The surface covered by this nanobody lay across several strands and neighbouring loops of the Legionella UPF0235 protein NCTC11991_03287. It included a proline and aromatic residues near the start of the chain, a pair of adjacent glutamates, and basic side chains projecting from the strands.

The target sequence was: MIYLYPWYKQKDNGLILSLLIQPGAKCNQVVGAVGEELKIKIAAPSIEDKANMELVRYLSVLFKVPKSQIKIKRGLKSRHKIIEVIGCGVDALQWCKIKE

The starting nanobody was: EVQLVESGGGLVQPGGSLRLSCAASGFTLSSYVMSWVRQAPGKGLEWIGRIYENGIAFYNPSLKSLVTISRDNSKNTLYLQMNSLRAEDTATYYCAREDAEYIIPGGINPEGAYWGQGTTVTVSS

Predicted starting complex, target first:
Amino acid sequence: MIYLYPWYKQKDNGLILSLLIQPGAKCNQVVGAVGEELKIKIAAPSIEDKANMELVRYLSVLFKVPKSQIKIKRGLKSRHKIIEVIGCGVDALQWCKIKE
Amino acid sequence: EVQLVESGGGLVQPGGSLRLSCAASGFTLSSYVMSWVRQAPGKGLEWIGRIYENGIAFYNPSLKSLVTISRDNSKNTLYLQMNSLRAEDTATYYCAREDAEYIIPGGINPEGAYWGQGTTVTVSS
Repeated sequence: MIYLYPWYKQKDNGLILSLLIQPGAKCNQVVGAVGEELKIKIAAPSIEDKANMELVRYLSVLFKVPKSQIKIKRGLKSRHKIIEVIGCGVDALQWCKIKE
Repeated sequence: EVQLVESGGGLVQPGGSLRLSCAASGFTLSSYVMSWVRQAPGKGLEWIGRIYENGIAFYNPSLKSLVTISRDNSKNTLYLQMNSLRAEDTATYYCAREDAEYIIPGGINPEGAYWGQGTTVTVSS
């Protein structure tokens, strides 16, 4: 599978995502690609732990995998996060129909 | 064995242009995210830009108008075109193969990269 967008890469056992997180939003929303990242609005306060917990829950819903398969690899204290989604291929990104 | 060999450095006058090359061996260049990074004497690393597998490049905003990253897949070679060179562009220039888990938007994580030996560019009249 060719790497089509800079914000994701397929590995043997899952996906690596580069995300730009905007906490404090009214609702959870995949906004779209912004530079090298996928921007996601998170309906949780900008307090790191709460935003991170809601991000993991939201991705669990989008990818239809348990939260235990969503790992924040880097950026725990940053809006710029590297996420691993275990047990998925690029087919799991069909919910993300981003133009450009 | 994986190797990255930069070349094309040297002395250039202010306002000049230069194209650096990075010859890759031991892997297919277009299957990896590749970066150019520089280090001026006595300074830290400054990320220049990267090119993704699909050929799309992203640049350090402070350098965007001066540089272009390209590659020639048939030669397994990465290029950095630099224009309108200034004395402050004097540095050792490195190419680096990046790991997706370590990519930092707008920067470089040295731990997440395989590095070439570098080629030195001196901009002086």

Residues are numbered sequentially along each chain, without an antibody numbering scheme. Every structure and change in binding here was computed, and none was measured.

In the starting model, the binder's CDR2 gathered Arg50, Tyr52 and Phe58 around target Glu36, while its Glu53 paired with target Lys9. CDR3 reached across the strands to target Lys9, Lys11, Ile16, Glu37, Lys73 and Arg74. Each step altered the best design so far, the baseline, and was compared with it.

The first step, Ala100Phe in CDR3, was predicted to stabilize the complex greatly. The alanine had touched only target Lys9, whereas the phenylalanine lay against Pro6, Trp7, Tyr8, Lys9 and Ile16. Binder Asn54 also gained packing and a backbone hydrogen bond at target Tyr3. The ring probably filled space that a methyl group had left open, and this variant became the baseline.

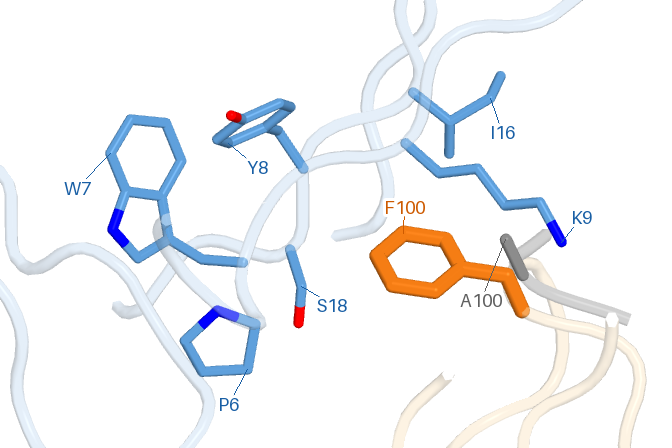
Ala100Phe is shown with the old side chain in gray, the new one in orange, and target Pro6, Trp7, Tyr8, Lys9, Ile16 and Ser18 in blue. Each close-up shows one of several predicted models, with close polar atoms joined by dashes; the text follows the consensus of the predictions, so the two can differ.

With Tyr52Arg, in CDR2, the nanobody was expected to be a weaker binder. The tyrosine had rested against target Pro6 and Glu36 and hydrogen-bonded to the latter. Arginine still reached Pro6 and formed a salt bridge with Glu36, but no longer packed against it, and binder Gly106 lost its backbone hydrogen bond to that glutamate. A complementary charge apparently could not replace the ring's fit.

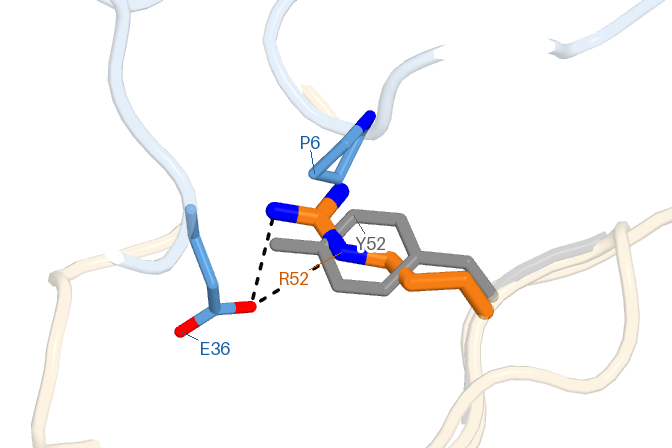
Tyr52Arg is shown beside target Pro6 and Glu36.

Next came Phe100Leu, which was predicted to destabilize the complex severely. The variant could not be placed reliably on the target, so there were no new contacts to inspect. Leucine is hydrophobic too, which suggested that the broad, flat shape of phenylalanine mattered as well as its nonpolar character.

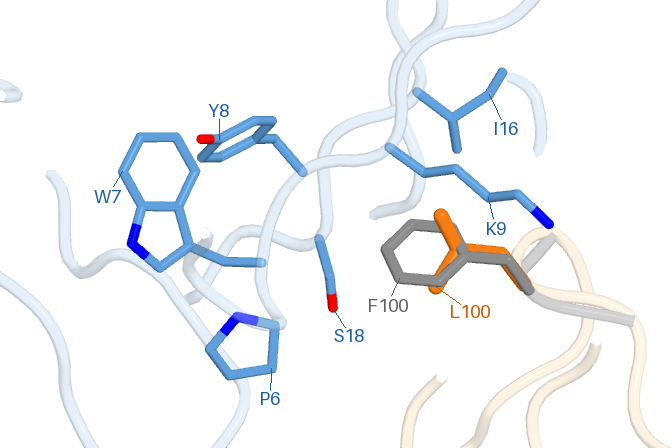
Phe100Leu appears among target Pro6, Trp7, Tyr8, Lys9 and Ile16.

Phe100Asp was expected to give a far weaker binder. Again, no trustworthy arrangement of the two proteins emerged. Although target Lys9 offered a positive charge nearby, a short carboxylate is costly to remove from water and was probably a poor match for the surface the ring had covered.

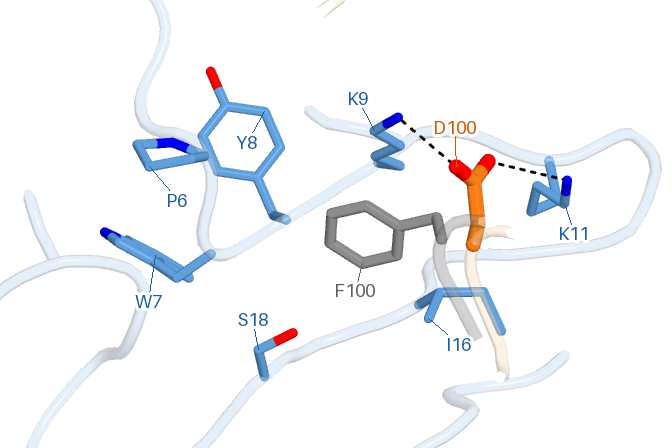
Phe100Asp is drawn with target Pro6, Trp7, Tyr8, Lys9, Lys11 and Ile16.

Tyr52Leu and Phe100Lys, made together, were predicted to destabilize the complex greatly. Both rings had contacted target Pro6, and without them the binder's position was uncertain. Lost aromatic packing was a plausible cause, but the effect could not be divided between the substitutions.

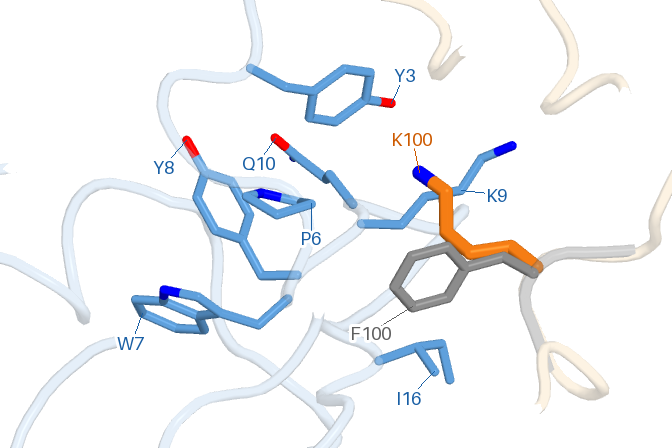
Phe100Lys, with the variant laid onto the earlier design's pose, is shown near target Pro6, Trp7, Tyr8, Lys9 and Ile16.

The Tyr52Thr variant was expected to be a weaker binder. Where tyrosine had engaged target Pro6 and Glu36, threonine made no lasting contact, and binder Glu53 and Asn54 let go of target Tyr3. Threonine retained a hydroxyl group, but presumably on too short a side chain to reach the glutamate.

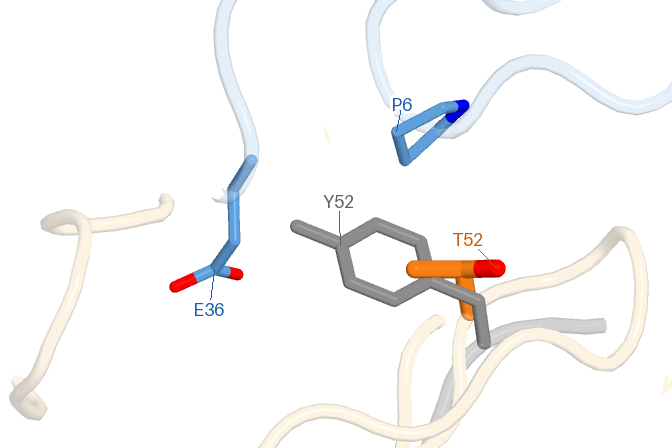
Tyr52Thr appears with target Pro6 and Glu36.

Further along CDR2, Phe58Asn was predicted to destabilize the complex sharply. The phenylalanine had spanned target Pro6, Gly35 and Glu36, while asparagine touched only Glu36. Nearby, binder Asn54 traded its hydrogen bond to the backbone of target Tyr3 for one to Tyr5. The small polar side chain seemed unable to bridge the two target loops as the ring had.

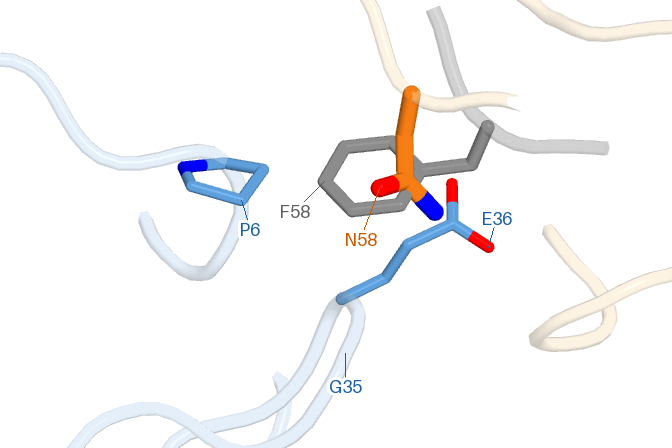
Phe58Asn is shown against target Pro6, Gly35 and Glu36.

Pro105Thr, in CDR3, was expected to make the nanobody a weaker binder. Threonine preserved the proline's packing against target Glu37 and even added a hydrogen bond to it. However, the backbone of binder Gly106 lost its bond to target Glu36. Proline restricts backbone motion, and it may have held this part of the loop in a useful shape.

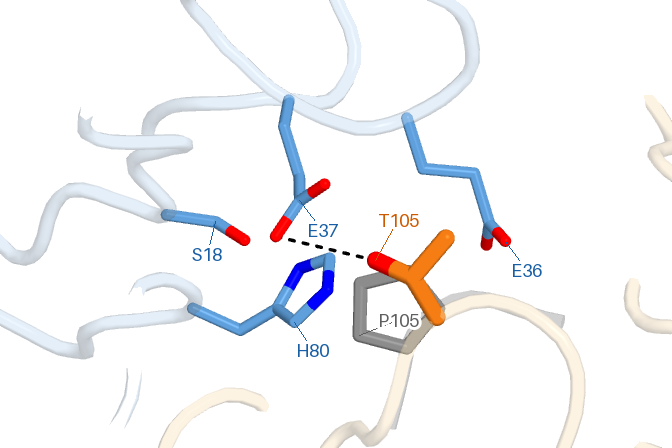
Pro105Thr is drawn near target Ser18, Glu36, Glu37 and His80.

The next step combined Ser31Asn in CDR1 with Phe100His, and was predicted to destabilize the complex greatly. Binder residue 31 only grazed target Lys9 before and after. Histidine kept the packing against Lys9 but gave up target Pro6, Trp7, Tyr8 and Ile16. That pointed toward the smaller, more polar ring as the cause, though the pairing did not isolate it.

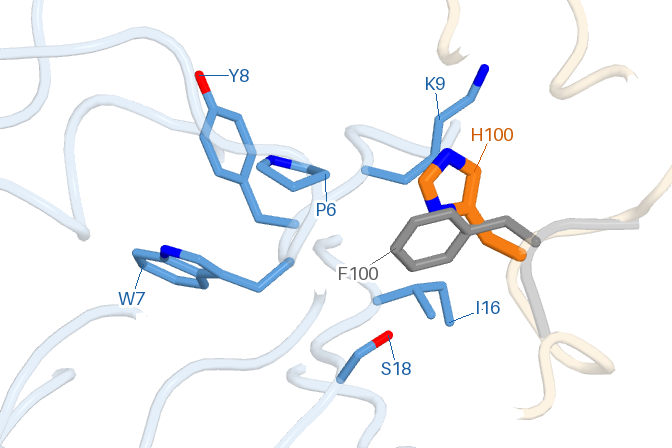
Phe100His appears among target Pro6, Trp7, Tyr8, Lys9 and Ile16.

With Ser31Glu and Tyr102Phe together, the nanobody was expected to be a stronger binder. Serine had scarcely reached target Lys9, whereas Glu31 made a backbone hydrogen bond with it. In CDR3, Phe102 lay against target Arg74 just as tyrosine had. The new bond, or an added negative charge near a lysine, may have helped, but neither substitution was tested alone. Both were carried into the new baseline, alongside Phe100.

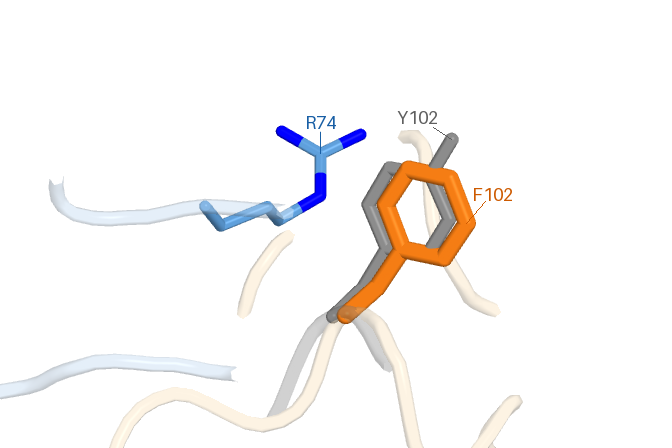
Tyr102Phe is shown beside target Arg74.

Glu31Asp with Phe58Val was predicted to destabilize the complex relative to that baseline. The shorter aspartate kept the charge but lost the hydrogen bond with target Lys9. Valine touched target Glu36 without reaching Pro6 or Gly35, and binder Tyr52 stopped packing against Glu36. Either shortened side chain could have contributed.

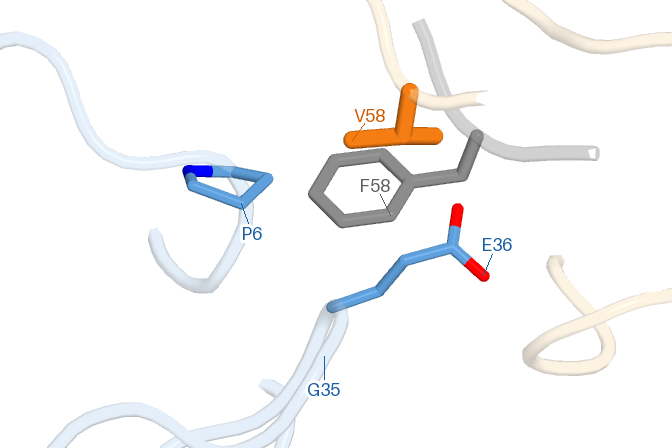
Phe58Val is drawn with target Pro6, Gly35 and Glu36.

Asp99Ser, in CDR3, was expected to yield a weaker binder. The aspartate had only brushed target Lys11, and serine had no persistent contact. The clearer change was nearby, where binder Glu101 lost its salt bridge to target Lys73. Asp99 may therefore have acted indirectly, by positioning the loop or adding negative charge opposite a basic surface.

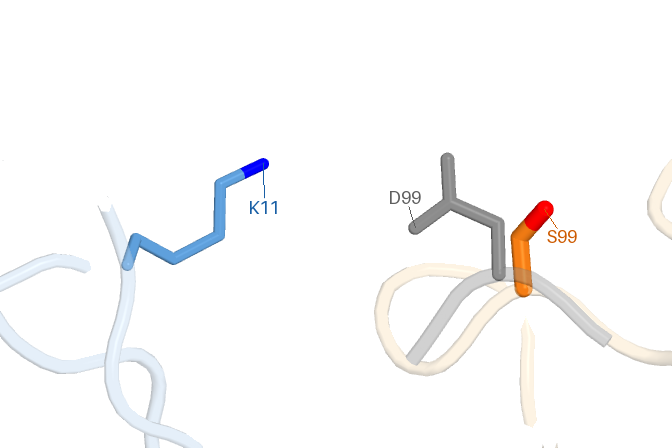
Asp99Ser appears near target Lys11.

Phe58Tyr and Ile103Asn together were predicted to destabilize the complex strongly. Tyrosine retained target Pro6 and Glu36 but lost Gly35, and binder Glu31 lost its bond with target Lys9. Binder residue 103 made only glancing contacts in either form. These modest changes did not explain so large an effect, or reveal which substitution was responsible.

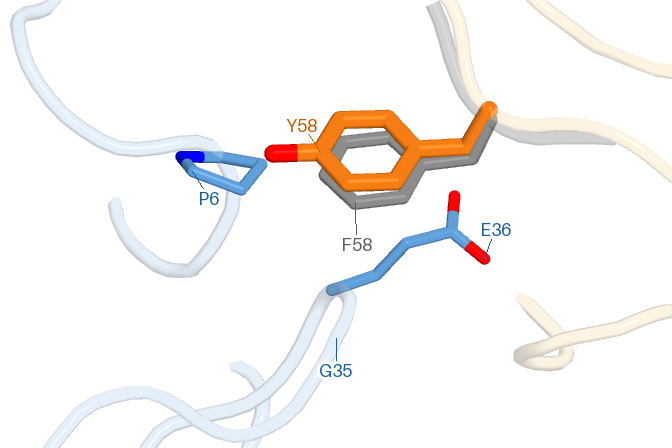
Phe58Tyr is shown against target Pro6, Gly35 and Glu36.

Phe100Asp was then tried on the updated baseline, and the variant was expected to be a much weaker binder. Here the ring had covered target Pro6 through Lys9, Ile16 and Ser18. With aspartate, the complex again had no dependable geometry, so the substitutions at binder positions 31 and 102 had evidently not made the ring dispensable.

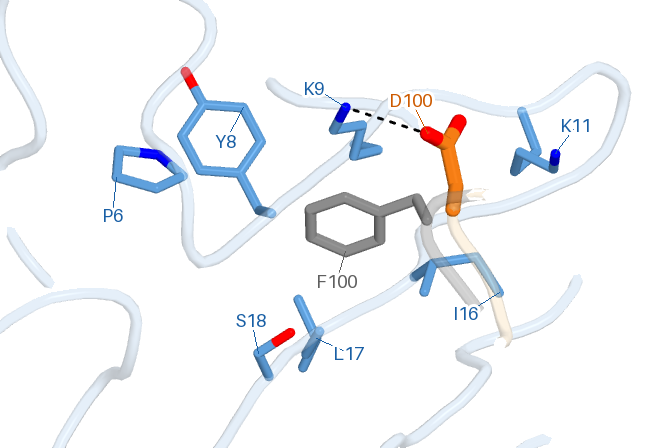
Phe100Asp is drawn among target Pro6, Tyr8, Lys9, Lys11, Ile16 and Ser18.

A pair of CDR2 substitutions, Glu53Trp and Phe58Asn, was predicted to destabilize the complex severely. Tryptophan gave up the salt bridge to target Lys9, instead packing against Tyr8 and Lys9 and hydrogen-bonding to the Tyr8 backbone. Asn58 again missed target Pro6 and Gly35. Because Phe58Asn alone had been very costly on the earlier baseline, the tryptophan's own effect remained unclear.

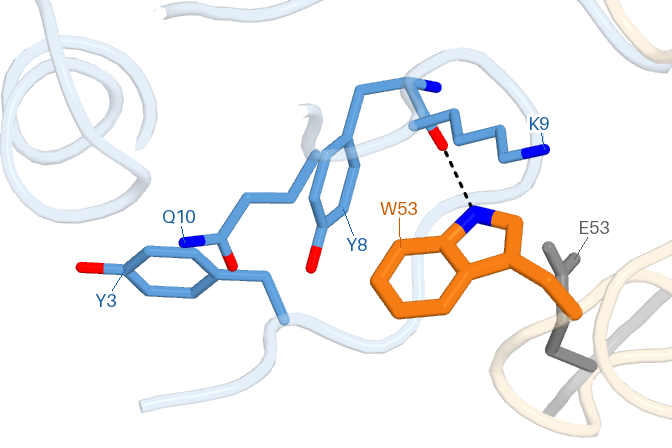
Glu53Trp appears with target Tyr3, Tyr8, Lys9 and Gln10.

The variant carrying Phe100His and Phe102Tyr was expected to be a far weaker binder. Histidine once more contacted only target Lys9, the restored tyrosine hardly met target Arg74, and binder Glu31 lost its hydrogen bond. Tyr102 had packed against Arg74 in earlier designs, so the histidine was the likelier source of trouble, although it was never tested alone.

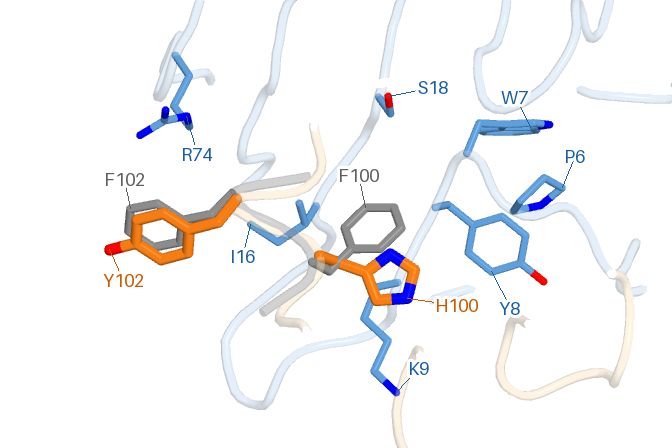
Phe100His and Phe102Tyr are shown with target Pro6, Trp7, Tyr8, Lys9, Ile16 and Arg74.

Glu101Arg reversed a charge in CDR3 and was predicted to destabilize the complex greatly. The glutamate had formed salt bridges with target Lys11 and Lys73 while resting against Ile16. Arginine exchanged all of that for a backbone hydrogen bond with target Arg74. The lysines that had attracted a carboxylate probably repelled the positive side chain.

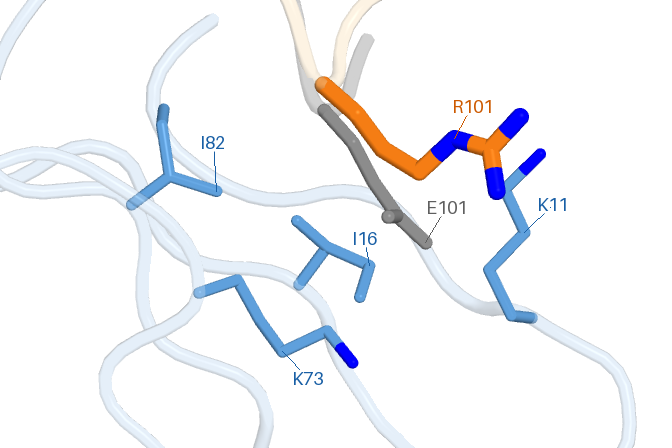
Glu101Arg is drawn near target Lys11, Ile16, Lys73 and Ile82.

With Tyr32Trp and Phe58Arg, the design was expected to be a weaker binder. Neither residue at CDR1 position 32 held a contact with the target. Arginine packed against target Pro6 and Glu36 and hydrogen-bonded to the Gly35 backbone, so its long side chain may have partly stood in for the ring. Elsewhere, however, binder Glu31 and Asn54 lost their hydrogen bonds with target Lys9 and Tyr3, respectively. Either substitution might have caused those shifts.

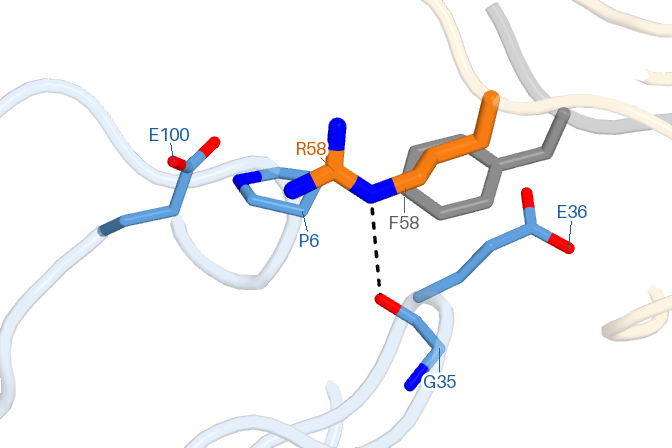
Phe58Arg appears beside target Pro6, Gly35 and Glu36.

Tyr52Lys was predicted to destabilize the complex sharply. Lysine kept the packing against target Glu36 and formed a salt bridge with it, but replaced the ring's packing against target Pro6 with a hydrogen bond to its backbone. Binder Phe100 also lost touch with Pro6. As with arginine, pairing charges here seemed a poor exchange for the fit of tyrosine.

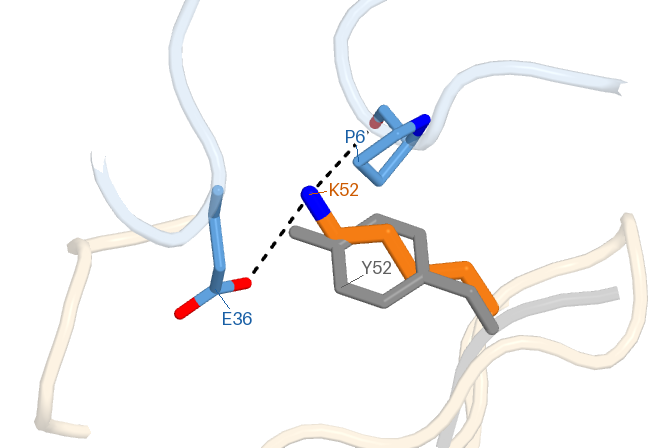
Tyr52Lys is shown with target Pro6 and Glu36.

The best design overall therefore carried Ser31Glu, Ala100Phe and Tyr102Phe. It was expected to be a far stronger binder than the starting nanobody, and its interface was modelled with confidence.

Its sequence was: EVQLVESGGGLVQPGGSLRLSCAASGFTLSEYVMSWVRQAPGKGLEWIGRIYENGIAFYNPSLKSLVTISRDNSKNTLYLQMNSLRAEDTATYYCAREDFEFIIPGGINPEGAYWGQGTTVTVSS

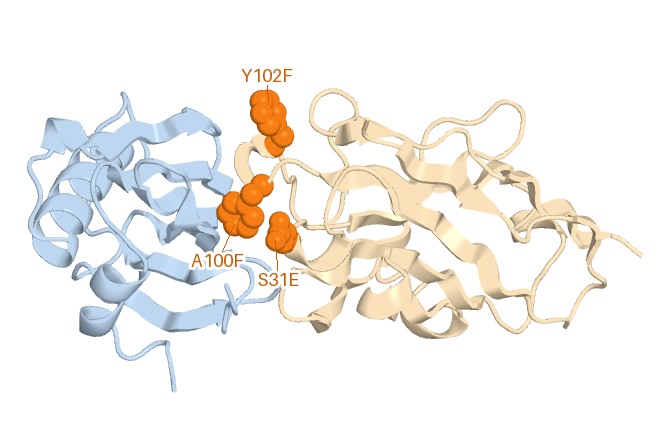
The whole final complex is shown with the target in pale blue, the binder in pale orange, and the Ser31Glu, Ala100Phe and Tyr102Phe side chains as orange spheres.

So what did this target want from a binder? Above all, the predictions favored aromatic packing around target Pro6. Binder Phe100 covered the surface from there to Ile16 and Ser18, while binder Tyr52 and Phe58 linked that proline to the target's Glu36 loop.

Around those rings, the favored design matched charges, with binder Glu101 facing target Lys11 and Lys73, binder Glu53 facing target Lys9, and binder Arg50 facing target Glu36. The predictions also favored keeping the binder's Asp99 and Pro105, possibly for loop shape, and supported its Glu31 and Phe102 as a pair.

They argued against smaller, aliphatic or charged replacements for the central rings, and against a positive charge at binder position 101. A new salt bridge or hydrogen bond was not enough, in these models, when it came at the expense of existing packing.